Scientist: The target is a DUF1844 domain-containing protein from Actinomycetes, possibly just one domain of it: MAQEPHSTSATRDLMRLSAVEILGAHATDLMTAAAVKLGLFENTEEEQDLAEARILIEALAGLINAAAPQLGHHHAAPLRDGLSTLQKAFREAQEIPDPPGEGPGEGQSRRR

The starting nanobody, numbered sequentially along its chain, is: EVQLVESGGGLVQAGGSLRLSCVASGITSLSLFFAWYRQPPGNERDWVATILSGRTYYADSVKGRFTVSRDNAKNTLYLQMNSLEPEDTATYYCWDFGRNIWGQGTLVTVSS

Structure prediction before any mutation:
């Protein structure tokens, strides 16, 4: 059995990144995934899955809320703006939008 | 390496128009998710407009006057600014939500 050089290399890569950098990258992935599930990728509205998009937006909001005190304003503000945009897009995709404050990620401790 | 480079800023009289460009280099395809921000002298960076795939969103202060668009073939994001006001004076930055990176900014000065 060959040794596990890929596992060791992946661990070294993570050792070079700060927690802020790791969290930012994951937030970025969640933003992209949510946009895809909203059917916004390349005119693919028929692939829209609002149940999946809701889960991803909720998770993104939780990640940003937990990370924001450590990220600082410069890093957190654009992430919150991206979340807000996704929340607007989600509401626009619903036939009957959630009431204000009841959409995905809107119940987090985050202030406006 | 991925870089965003803004251009098109300059001095313009109130009521005038400018088109800003943001060229992304070091990538093979444009991200789904971009924004324009602006930083007035001595102030914090403010959100201006977002493009999420085919959807656009605008700050109330620029709605109806500014239009964001993109040219995927040129990896370029645009901000068309019409009916400019002195309050639009700022350094304008593009932001790539998919890669969590900023451009260097381009200065717009609107004289009365």

Colleague: All structures and effects of mutations here are computed predictions, not measurements.

Scientist: How is binding affected by F97->L in the nanobody's CDR3?

Colleague: Very negatively, by prediction. F97 rests against target M31, D81 and G82, and with leucine the complex cannot be modelled reliably. In this setting, the smaller side chain may fail to fill the ring's place. We keep the starting design.

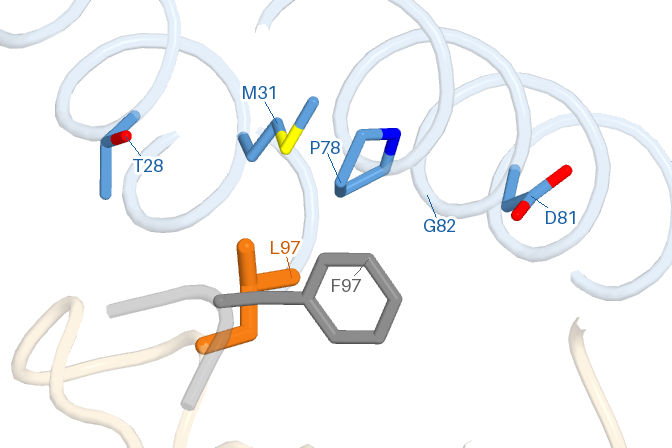
F97->L near target M31, D81 and G82, with the old side chain gray, the new one orange and target residues blue. These views use one predicted model apiece and draw its polar contacts as dashes; the description keeps to bonds found in a majority of the models.

Scientist: If we make L32->I/F33->D/F97->W/N100->H, do we lose affinity?

Colleague: Yes, predicted affinity falls sharply, and no dependable pose emerges. In CDR1, L32 meets target F41, while F33 covers target M31, G82, T85 and L86. Aspartate would bring a charge to that largely nonpolar patch, but any of the four mutations could contribute.

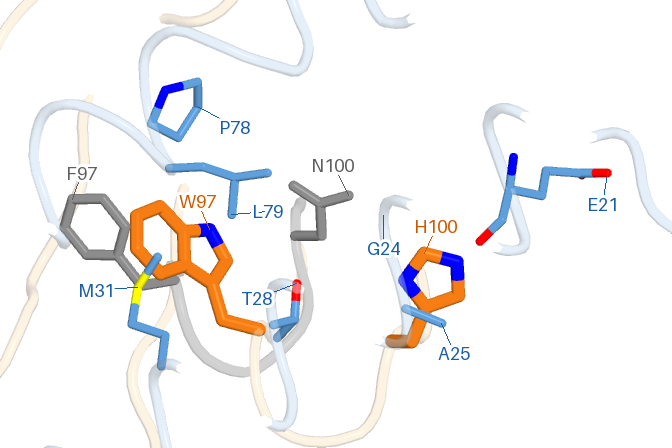
F97->W and N100->H near target G24, T28, M31 and P78.

Scientist: True or false: Y57->N/W95->L/F97->M/R99->Q costs the binder some binding.

Colleague: True, much of the predicted binding is lost. Y57 in CDR2 lies along target T85, K88 and E92, hydrogen-bonding to E92; asparagine only grazes the first two. In CDR3, leucine keeps little of W95's contact with target P78, and M97 meets target P78 and D81 but leaves M31 and G82. Removing three aromatic side chains probably sacrifices too much packing.

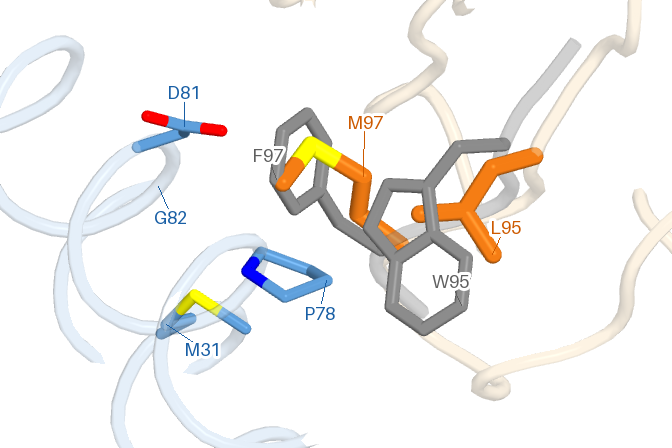
F97->M and W95->L near target M31, P78, D81 and G82.

Scientist: Does F34->L/S53->G bind more tightly or more loosely than the starting design?

Colleague: More tightly, the prediction says, so it becomes the current lead. The contacts don't explain why. Binder position 34 has no consistent target contact either way, and glycine gives up S53's hydrogen bond to the backbone of target L40, barely reaching that residue.

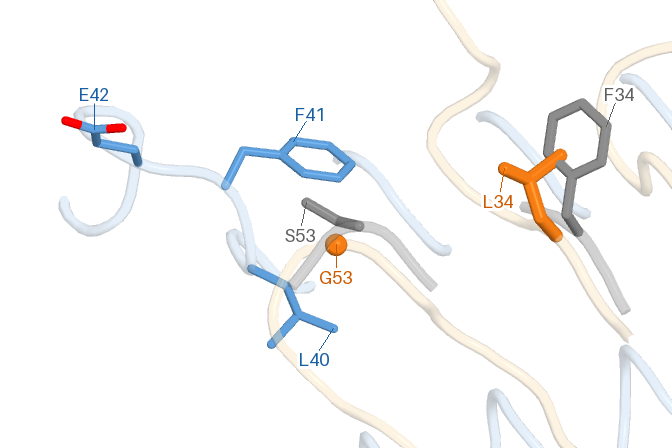
S53->G and F34->L, with target L40, F41 and E42.

Scientist: Is G98->H an upgrade?

Colleague: No, more of a predicted sidegrade. G98 in CDR3 skims target T28 and T32, whereas histidine packs against T32 and hydrogen-bonds to it. The bond may merely repay the cost of shedding water from polar groups. The current lead stands.

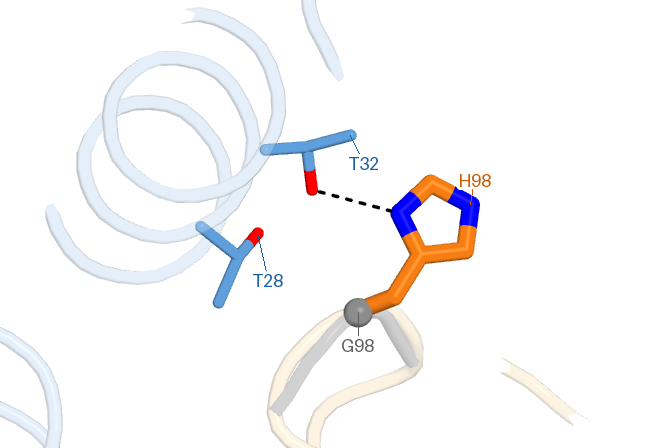
G98->H near target T28 and T32.

Scientist: True or false: compared with the current lead, R55->P/W95->G changes binding very little.

Colleague: False; predicted binding deteriorates badly, leaving no trustworthy pose. R55 in CDR2 leans on target L40 and forms a salt bridge with target E92. Proline cannot supply that charge, and glycine has no side chain to cover target P78 as W95 does. Either loss could matter.

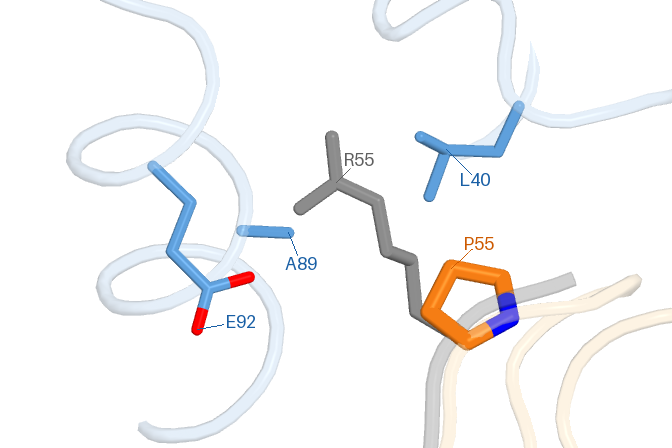
R55->P laid onto the earlier design's pose, near target L40, A89 and E92.

Scientist: What does L32->I/L52->R do to binding?

Colleague: It hurts predicted binding severely, and the placement becomes uncertain. Binder L32 contacts target F41, and L52 in CDR2 contacts target L40 and T85. Arginine may be too long and charged beside that hydrophobic loop, though isoleucine's different branching could also be responsible.

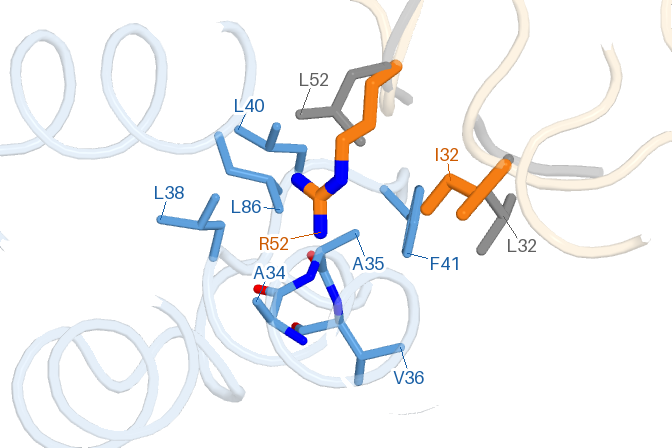
L52->R and L32->I laid onto the earlier design's pose, near target L40, F41 and L86.

Scientist: Do we lose affinity with F33->P/R55->P?

Colleague: Yes, expected affinity drops steeply, with no reliable complex to inspect. The mutations remove both the ring over target M31 and L86 and the arginine paired with target E92. Proline also restricts the backbone, so either binder loop might be distorted.

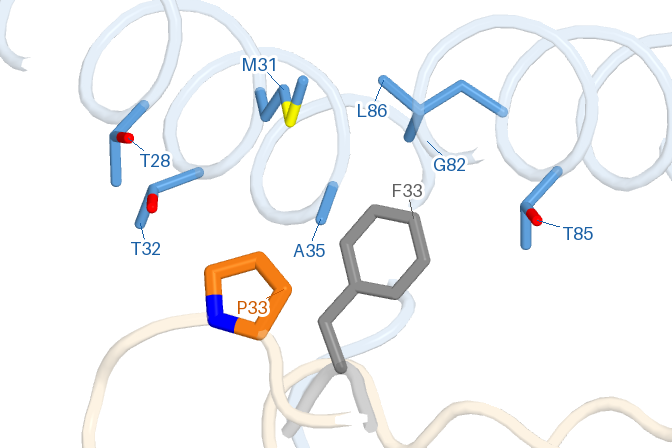
F33->P near target M31, G82, T85 and L86.

Scientist: True or false: F33->S/T50->I/F97->G/R99->L weakens binding.

Colleague: True, modelled binding is weaker, and the pose shifts. Binder S33 only brushes target M31 and T32. Binder I50 gains packing against target D81, and the G97 backbone hydrogen-bonds to target T28. However, binder Y57 loses target K88 and E92, and binder D46 approaches the like-charged target D81. The new contacts apparently cannot offset those costs.

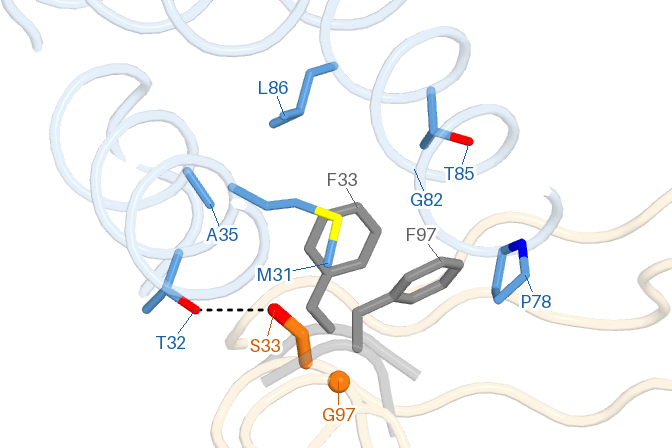
F33->S and F97->G near target M31, G82, T85 and L86.

Scientist: Is F33->Q/G98->V a tighter or looser binder than the current lead?

Colleague: Much looser, by prediction. Binder V98 skims target T28 and T32 just as glycine does, while Q33 keeps only faint contact with target M31 and L86. The likelier culprit is the polar, flexible glutamine replacing a broad hydrophobic ring.

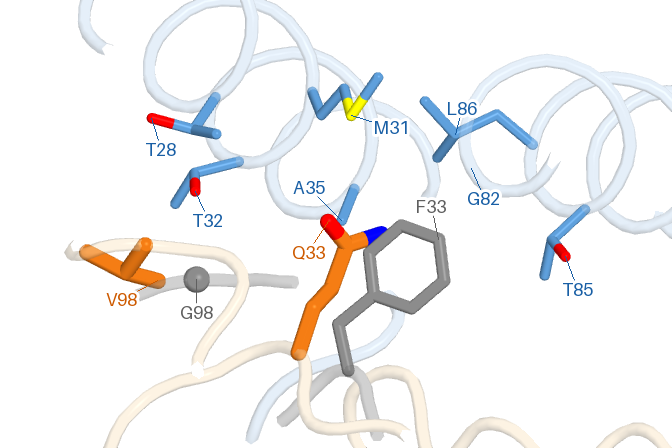
F33->Q and G98->V near target T28, M31, T32 and L86.

Scientist: Would L32->P/L52->F be an upgrade?

Colleague: No, a large predicted downgrade. Binder P32 retains target F41, and F52 adds target L86 to its contacts with L40 and T85. But binder F33 moves off target G82, T85 and L86 toward T32 and A35. The new ring may be crowding F33 out of its site.

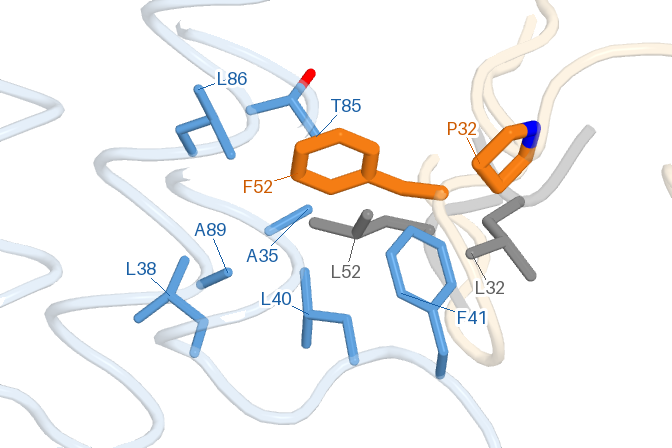
L52->F and L32->P near target L40, F41, T85 and L86.

Scientist: True or false: N100->R leaves binding much as it is in the current lead.

Colleague: False; predicted binding improves, and we carry this mutation forward. N100 in CDR3 hardly reaches target T28. Arginine lies along the target helix at G24, A25 and T28, hydrogen-bonding to T28. Its long chain plausibly suits the space over these small residues, even though binder Y37 loses target P78 and binder F97 loses target M31.

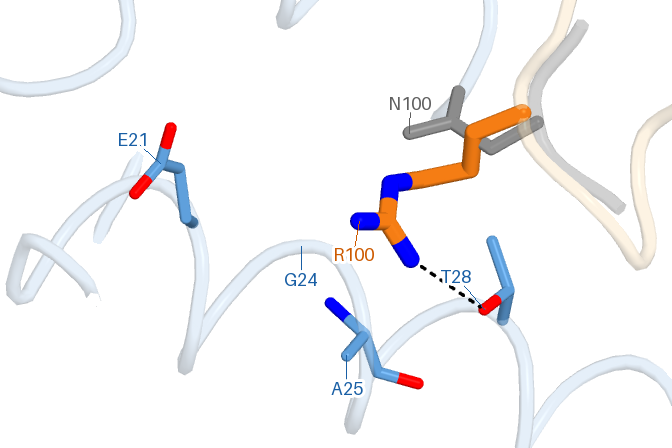
N100->R near target E21, G24, A25 and T28.

Scientist: How does L32->P/F33->W/F97->N/G98->I affect binding?

Colleague: Positively, in the prediction, making this the current lead. Binder W33 keeps all of phenylalanine's contacts and adds target A35, while P32 still meets target F41. Binder N97 and I98 touch only lightly, and framework E44 and W102 gain target H73 and H74. The larger tryptophan may fill the nonpolar patch better, with the smaller N97 making room, but no mutation can be credited alone.

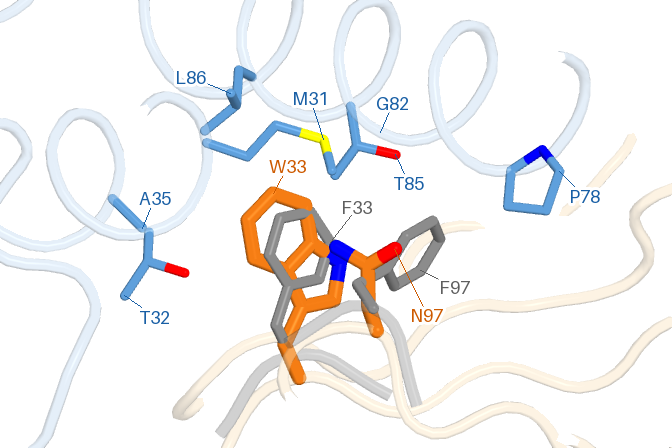
F33->W and F97->N near target M31, A35, G82, T85 and L86.

Scientist: If we make L52->F/R55->E/I98->P/R100->E, does affinity fall?

Colleague: Yes, predicted affinity falls heavily, with no credible pose. Binder E55 would face target E92 with the same charge, replacing a salt bridge with likely repulsion. The variant also gives up R100 along the target helix, enlarges L52 beside target L40 and F41, and constrains CDR3, so the blame cannot be assigned.

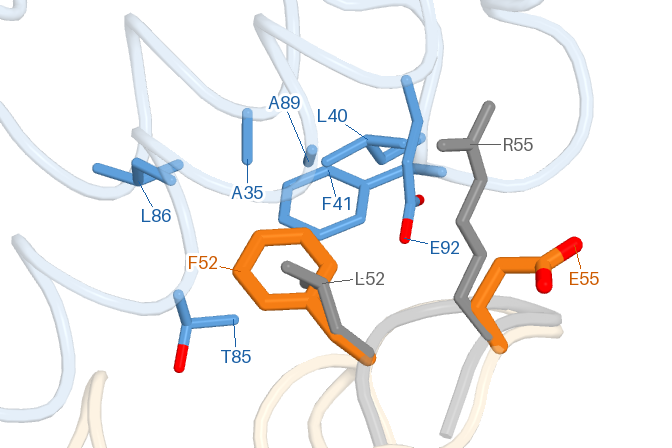
L52->F and R55->E laid onto the earlier design's pose, near target L40, F41 and E92.

Scientist: True or false: Y57->W/R100->L costs some binding.

Colleague: True, some computed binding is lost. Binder W57 keeps target T85, K88 and the hydrogen bond to E92, trading E92 packing for A89. Binder L100 retains target G24 but loses A25 and T28, and W33 slips off target A35. Leucine's shorter reach is a plausible cause, though tryptophan may contribute.

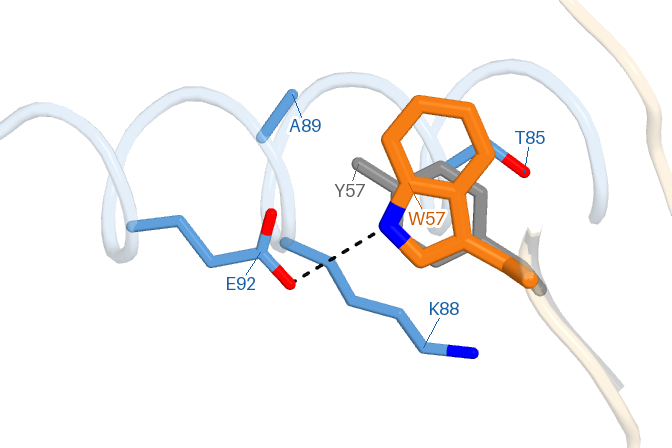
Y57->W near target T85, K88, A89 and E92.

Scientist: Does P32->A/W33->Y/I98->F/R100->T bind more tightly or more loosely than the current lead?

Colleague: Far more loosely, by prediction, and its position on the target is unresolved. Tyrosine would put a hydroxyl near the nonpolar patch that binder W33 covers, and threonine lacks R100's reach. The changes at binder positions 32 and 98, both near target F41, could matter too.

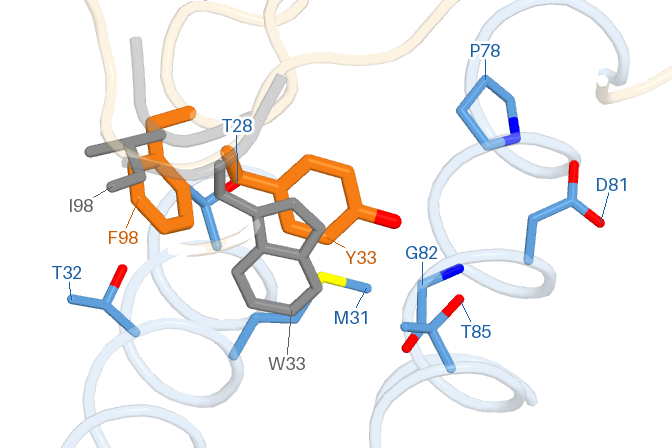
W33->Y and I98->F near target T28, M31, T32 and T85.

Scientist: Which design is best overall?

Colleague: The one carrying L32->P/F33->W/F34->L/S53->G/F97->N/G98->I/N100->R, which has a confidently modelled interface and is predicted to bind far better than the start: EVQLVESGGGLVQAGGSLRLSCVASGITSLSPWLAWYRQPPGNERDWVATILGGRTYYADSVKGRFTVSRDNAKNTLYLQMNSLEPEDTATYYCWDNIRRIWGQGTLVTVSS

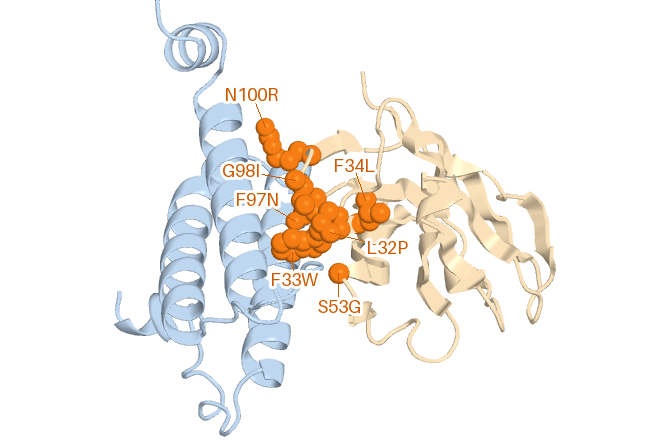
The whole final complex, with the target pale blue, the binder pale orange and side chains that differ from the start as orange spheres.

Scientist: What does this target want from a binder?

Colleague: The predictions favor a large hydrophobic ring, tryptophan or phenylalanine, at binder position 33, over target M31, G82, T85 and L86. They favor compact nonpolar residues, P32 and L52, against the target's L40 and F41 loop. Binder R55 and Y57 supply a positive charge and a hydrogen bond for target E92, and the long R100 covers target G24, A25 and T28. Binder W95 and W102 cover target P78, while framework Y37 hydrogen-bonds to target D81.

They disfavor small or polar residues at binder position 33, bulkier ones at 52, and losing either arginine or W95, although these warnings come from combined mutations. Position 97 seems to depend on its neighbors: leucine alone is strongly disfavored in the starting design, yet asparagine is accommodated in the design with W33.